A surface that mixes exposed aromatic and aliphatic side chains with acidic ones poses a double problem: a binder has to cover the greasy groups without stranding the neighbouring charges away from water or a polar partner. The site studied here, on the bacterial [ribosomal protein bS18]-alanine N-acetyltransferase, was such a surface, and the binder was a nanobody. All structures and outcomes below were computed rather than measured.

Target sequence: MSERQLRDAEPRDLDQLLEIERAQFPEPWTRSMLLDEIGNHDSRRYRVLELAGEILGYAGVMFVLGDELHLNSIATKPGFEGSGVARALMDDLIFDAENRGVARATLEVAASNERAQRLYYHYGFSPVGVRRRYYSLTGEDALIMWAHWDEPKA

Starting nanobody: DVQLVESGGGLVQPGGSLRLSCAASGFTFSDNTMGWFRQAPGKEREFIGAISDGLGIKYYADSEQGRFTISRDNSKNTLYLQMNSLRPEDTAVYYCAKKRPSSPLLRPVSSYEYWGQGTLVTVSS

Here is the predicted structure of the unmutated complex.
């Protein structure tokens, strides 16, 4: 009966964010790194999707040069994949970017992560390069993807 | 084949409330983000807000925060706009719209591919 809510991440969320981080990434952020990220309102914005106190997913961006953002992180709580959590977080971040006049975005994604790549293609990202052996633990390549939301498509 | 039909507009006194409905057909309503816009005389069509597919997350223009509420009933293929504390400045034709799945932006008119014919709301004493 509770409604899903998008809101800014807060220090009280850290335990749940860390659990998602550890479940979804081979090289998860530490508690202090994540705390620093969510507290840096000058250049970052971290958002959570919450249902009755449960964090279903989170995403965070860094604003660069006033006209672009870097998607630092997006993750869904295990068991909620495929339920629209990542799309809700992406829609929220893009709506905020619209409000700020930011229309260009970039990210890195593992070459093997086809599900994330499909999400990013849906939101107008496309690959522009590869960073070889970007992920130190796995040795895996990263695709560098960009989106230009203010440019008309041909 | 896609149709969006707004209803519920009319004349209301300042401070009053109205609930607009938008009946949708010809597409899978629950899979699509829907928006509300309005167009006052002599002005361009203005974003009011949107409600996402699936999870039903609501987005509002800053100017409409707190007075208007968007909702959807996927079992009835119907989008709603509850408008409270109406002012003469809210006088406009109100449109519902179906967002292009390929557009990541919620605010521009160009992000929406199908539109209703509109319902007139007049706020006047």
């Amino acid at each position: 009966m509770s409604e899903r809510q998008l809101r800014d991440a807060e220090p009280r969320d850290l335990d749940q964010l860390l659990e998602i981080e550890r479940a979804q990434f081979p090289e998860p952020w530490t508690r202090s790194m994540l705390l620093d990220e969510i507290g840096n309102h000058d250049s970052r914005r971290y958002r959570v999707l919450e249902l009755a106190g449960e964090i279903l997913g989170y995403a965070g961006v860094m604003f660069v040069l006033g006209d672009e953002l870097h998607l630092n992180s997006i993750a869904t709580k295990p068991g909620f994949e495929g339920s629209g959590v990542a799309r809700a977080l992406m829609d929220d971040l893009i709506f905020d970017a619209e409000n700020r006049g930011v229309a260009r975005a970039t990210l890195e994604v593992a070459a093997s992560n086809e599900r994330a790549q499909r999400l990013y293609y849906h939101y107008g990202f496309s690959p522009v390069g590869v960073r070889r052996r970007y992920y130190s633990l796995t040795g895996e390549d990263a695709l560098i993807m960009w989106a230009h939301w203010d440019e008309p498509k041909a | 084949d896609v149709q969006l039909v707004e209803s519920g507009g009319g004349l209301v006194q300042p401070g009053g409330s109205l609930r607009l409905s938008c009946a949708a057909s010809g597409f899978t309503f629950s899979d699509n983000t829907m928006g509300w816009f309005r167009q006052a005389p002599g002005k361009e069509r203005e974003f009011i807000g949107a409600i996402s597919d699936g999870l039903g997350i609501k987005y509002y223009a800053d100017s409409e925060q707190g007075r208007f509420t968007i909702s959807r009933d996927n079992s009835k293929n119907t989008l709603y706009l509850q408008m409270n504390s109406l002012r003469p400045e809210d006088t406009a034709v109100y449109y519902c719209a179906k967002k292009r799945p390929s557009s990541p932006l919620l605010r521009p008119v160009s992000s929406y591919e199908y539109w209703g014919q509109g319902t007139l709301v007049t706020v006047s004493s």

Residues were numbered sequentially along each chain, with no antibody scheme. In the starting model, the binder's CDR2 lay against target R4, L6 and the stretch from G84 to F95, while CDR3 reached target F95, E98, N99, Y123 and W149. Each mutant was made from, and compared with, the best design so far, called the reference.

Relative to the reference, Y59V/R107Y greatly weakened the predicted association with the target. Binder Y59 had rested on target D91, D92 and F95, while binder R107 had touched F95 and hydrogen-bonded to E98 and N99. The mutant could not be placed reliably. Both swaps changed side chains around F95, and either could have been responsible.

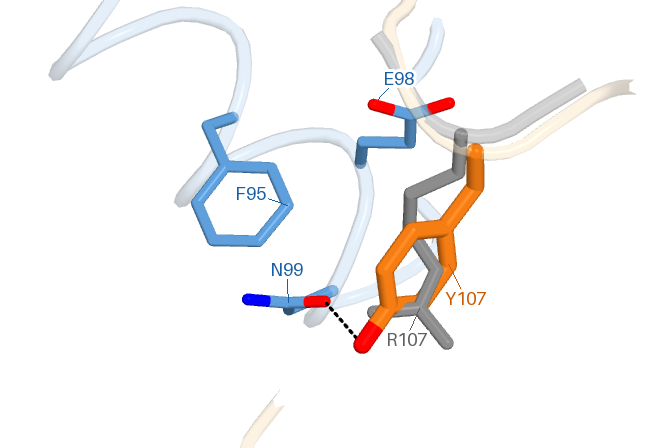
R107Y beside target F95, E98 and N99, with the old side chain in gray, the new one in orange and target residues in blue. These views use one predicted model apiece and draw its polar contacts as dashes; a bond that most other predictions lack is treated as absent in the text.

The predicted effect of S52A/Y59P/L105F was much weaker binding. Binder S52 had only grazed target D91, whereas binder L105 had lain against E98 and W149. No dependable pose emerged. Proline at 59 removed both an aromatic ring and a backbone NH, making it a plausible cause, though not an isolated one.

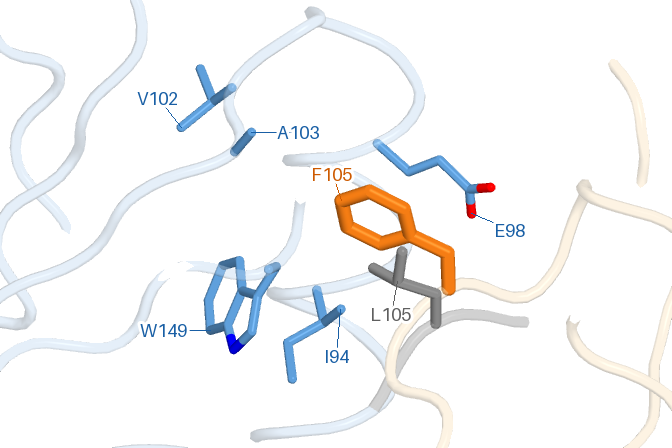
L105F among target I94, E98, V102, A103 and W149.

With the reference as the baseline, D53K/P104R sharply lowered the predicted affinity. Binder D53 had formed a salt bridge with target R87, and binder P104 had sat against Y123 and W149. The new arrangement was uncertain, but lysine would presumably repel R87, and arginine would bring a long, charged side chain to a patch that had held a compact nonpolar one.

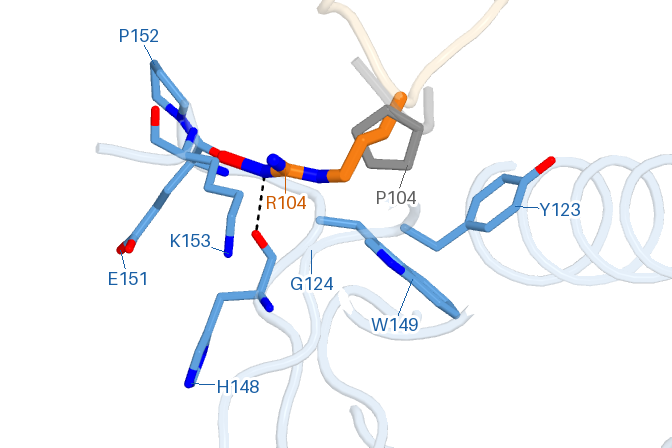
P104R with nearby target residues, including Y123, H148 and W149.

Next came G56N/P104V, which raised the computed affinity above that of the reference. In CDR3, V104 kept the contacts with target Y123 and W149 and added I94, suggesting that its branched side chain fitted this hydrophobic patch better. Binder position 56 made no lasting contact either way, although an indirect contribution remained possible. Contacts of binder L55 with G84 and binder Y59 with D92 were lost. This mutant became the reference.

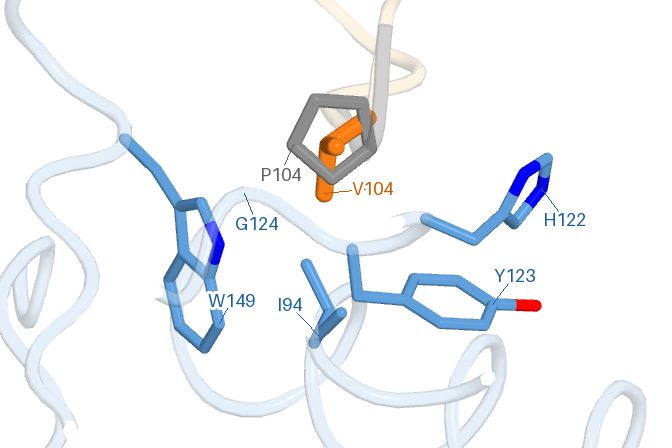
P104V beside target I94, Y123 and W149.

As for S102T/L105Y, the binder ended up with better predicted binding. Y105 retained the leucine's contacts with target E98 and W149 and also reached I94, probably because the ring spanned more of the patch. Binder position 102 lost a faint touch on target K153. Elsewhere, binder L55 regained G84, binder K58 formed a salt bridge with E3, and binder R107 traded its hydrogen bond with N99 for one to the F95 backbone. Both swaps were carried forward.

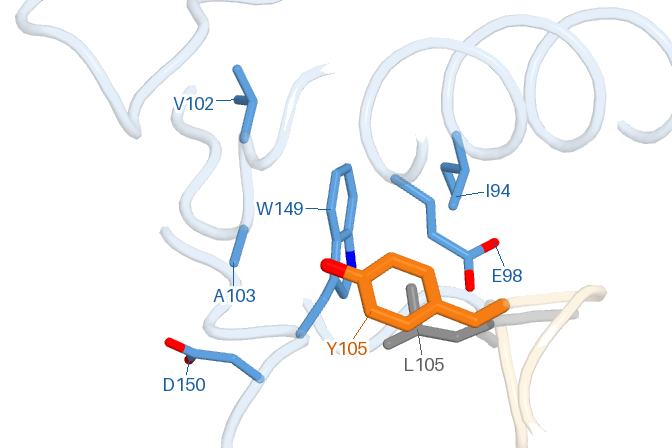
L105Y among target I94, E98, V102 and W149.

Owing to P101I/L106H, the modelled complex weakened greatly. Binder P101 had only brushed target H122, while binder L106 had lain on F95. With no trustworthy pose for the mutant, two explanations stayed open: histidine may have been too polar for the phenyl ring, or losing proline may have loosened CDR3.

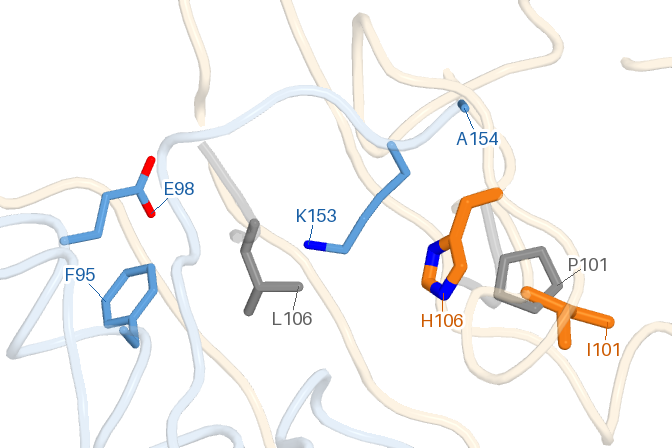
L106H and P101I overlaid on the reference pose, with target F95, E98, K153 and A154.

Relative to the reference, S52T/K58P/V109T strengthened the predicted association. Binder T52 just reached target D91, P58 gave up the salt bridge with target E3, and position 109 had no persistent contact before or after. Binder Y59 gained a hydrogen bond to the D92 backbone. The adjacent proline may have helped to position that tyrosine, but the swapped residues' own contacts did not explain the gain. All three swaps entered the reference.

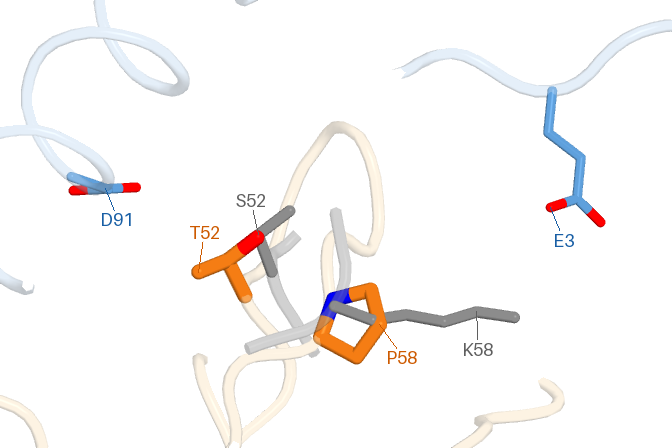
K58P and S52T with target E3 and D91.

The expected effect of T52R/D53Q/R107K was far weaker binding. Binder R52 gained a salt bridge with target D91, but Q53 lost the one with R87. In the reference, binder R107 by now had a salt bridge with E98 as well as its bond to the F95 backbone; lysine lost both and hydrogen-bonded to N99. Binder L55 and Y59 also shed contacts, which suggested a disturbance across CDR2 that the new ion pair did not offset.

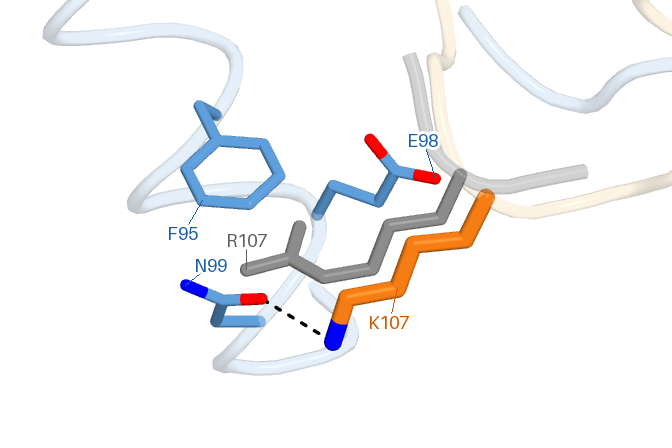
R107K beside target F95, E98 and N99.

Against the reference baseline, L55V/Y105K/R107T lowered the expected affinity by a wide margin. The shorter V55 no longer reached target R4. K105 found a hydrogen bond to the target's W149 backbone but lost I94, along with a bond the tyrosine had been making to the V102 backbone. T107 hydrogen-bonded to target E98 in place of the salt bridge. New contacts of binder T52 with D91 and T102 with K153 apparently could not make up for these losses.

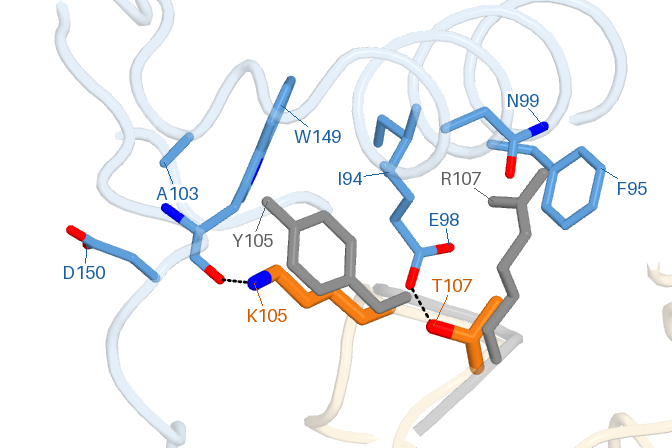
Y105K and R107T among target I94, F95, E98, N99 and W149.

The next mutant was D53E/L106I, whose computed affinity fell far below that of the reference. Binder D53 had paired with target R87, and binder L106 had covered F95 while its backbone bonded to E98. No reliable pose was obtained. Since the swaps preserved charge and hydrophobicity, side-chain length or branching probably mattered at one or both positions.

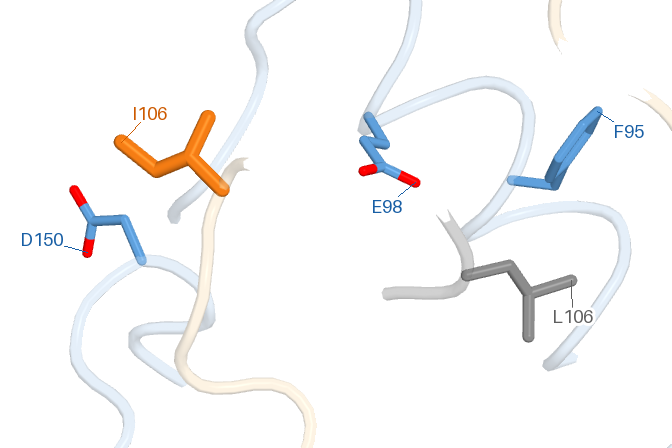
L106I overlaid on the reference pose, with target F95, E98 and D150.

As for I57V/Y105F/R107K, the nanobody was predicted to bind about as well as before. V57 still touched target L6. F105 lost the hydrogen bond to target V102 but kept I94, E98 and W149 and added A103, suggesting that the ring mattered more than the hydroxyl. K107 lost the salt bridge yet stayed on target F95 and E98 and bonded to N99, while binder T52 settled against D91. Lysine being tolerated here pointed to the CDR2 swaps as the likelier problem in T52R/D53Q/R107K. The reference was kept.

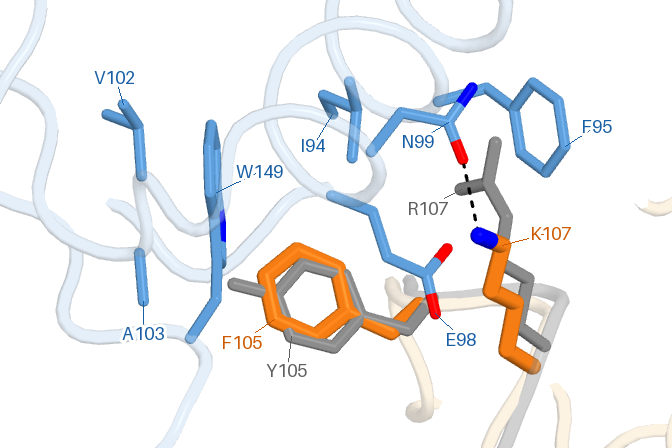
Y105F and R107K among target I94, F95, E98, N99 and W149.

With V104P/Y105L, the modelled complex weakened. Both swaps restored starting residues. P104 held target I94 and W149 but lost Y123, and L105 lost I94 and the bond to V102. Nearby, binder R107 gave up its E98 salt bridge and its bond to the F95 backbone, bonding to N99 instead. Packing at these CDR3 positions thus seemed to influence how the arginine sat.

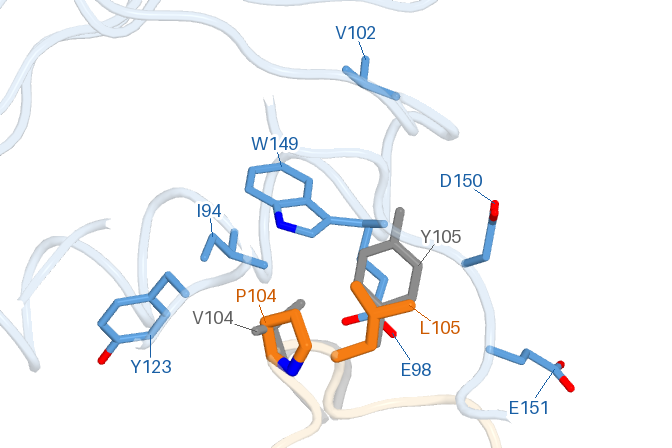
Y105L and V104P among target I94, E98, V102, Y123 and W149.

Relative to the reference, T52R/Y59L severely weakened the predicted association. R52 again paired with target D91, but also came close to the like charge of target R87. L59 kept target D91 and F95 while losing both its contact and its hydrogen bond with D92. Repulsion, the missing phenol or both could have accounted for the result.

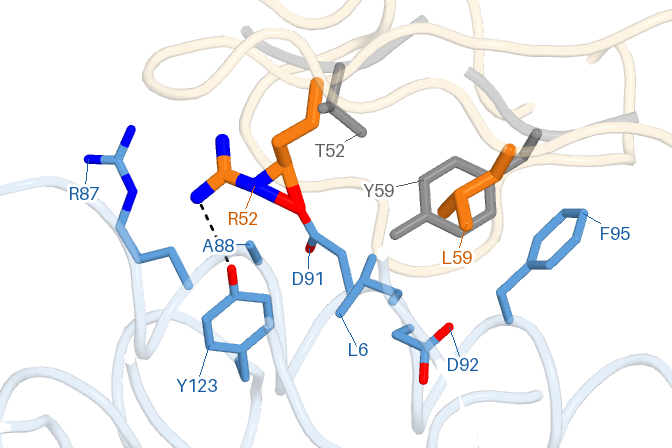
Y59L and T52R with target R87, D91, D92 and F95.

The computed effect of T52S/Y105L was a large loss of binding. Serine grazed target D91 much as threonine had, and L105 again lost target I94 and V102. Binder R107 lost its salt bridge and its bond to F95, and this time binder Y59 also lost its bond to D92. The drop exceeded that of V104P/Y105L, perhaps because both CDR2 and CDR3 were affected.

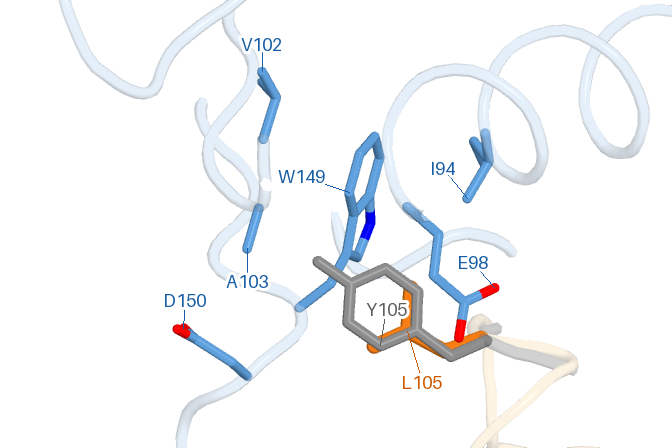
Y105L among target I94, E98, V102 and W149.

With the reference as the baseline, R107N/P108K greatly lowered the predicted affinity. N107 kept the backbone hydrogen bond to target E98 and bonded to N99, but lost the salt bridge and all contact with F95. Binder position 108 only skimmed E98 with either residue. Asparagine was probably too short to cover F95, although removing proline may also have altered the loop.

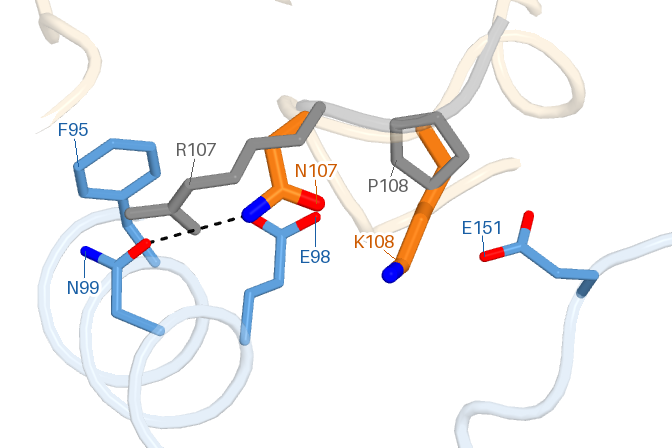
R107N and P108K with target F95, E98, N99 and E151.

The best design overall was therefore the reference carrying S52T/G56N/K58P/S102T/P104V/L105Y/V109T. It was predicted to bind far better than the starting nanobody, and its interface was modelled with confidence.

Final nanobody: DVQLVESGGGLVQPGGSLRLSCAASGFTFSDNTMGWFRQAPGKEREFIGAITDGLNIPYYADSEQGRFTISRDNSKNTLYLQMNSLRPEDTAVYYCAKKRPTSVYLRPTSSYEYWGQGTLVTVSS

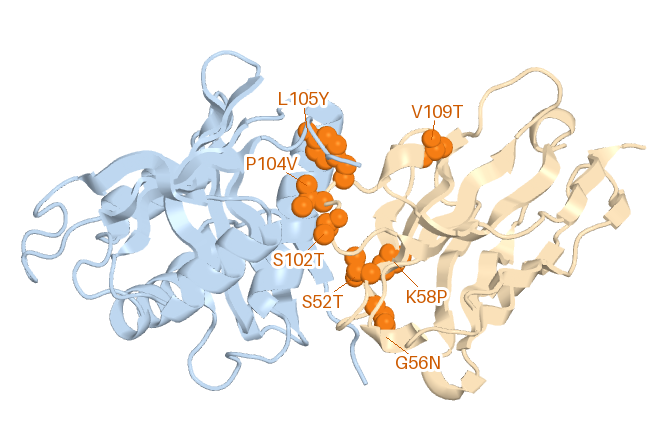
The whole final complex, with the target in pale blue, the binder in pale orange and side chains that differ from the start as orange spheres.

The predictions favored a binder that covered the target's I94, Y123 and W149 with a compact branched residue at 104 and an aromatic ring at 105, either tyrosine or apparently phenylalanine. Around target F95 and E98 they favored leucine at binder 106 and a long, positive side chain at 107, whose aliphatic stem could lie on the ring while its tip met polar groups. In CDR2 they favored aspartate at 53 opposite target R87, tyrosine at 59 across D91, D92 and F95, a small residue such as threonine at 52, and aliphatic residues at 55 and 57 against R4 and L6. Binder framework residues F47 and D62 met F95 and N99 but were never varied.

Predicted binding suffered in mutants with arginine at 52, positive charge at 104 or 105, an uncharged residue at 107, or any of the replacements tried for D53, Y59 and L106, even conservative ones. Because the swaps always came in groups, these preferences were inferences, but together they favored close nonpolar coverage, with the polar contacts at its rim preserved, over simply adding ion pairs.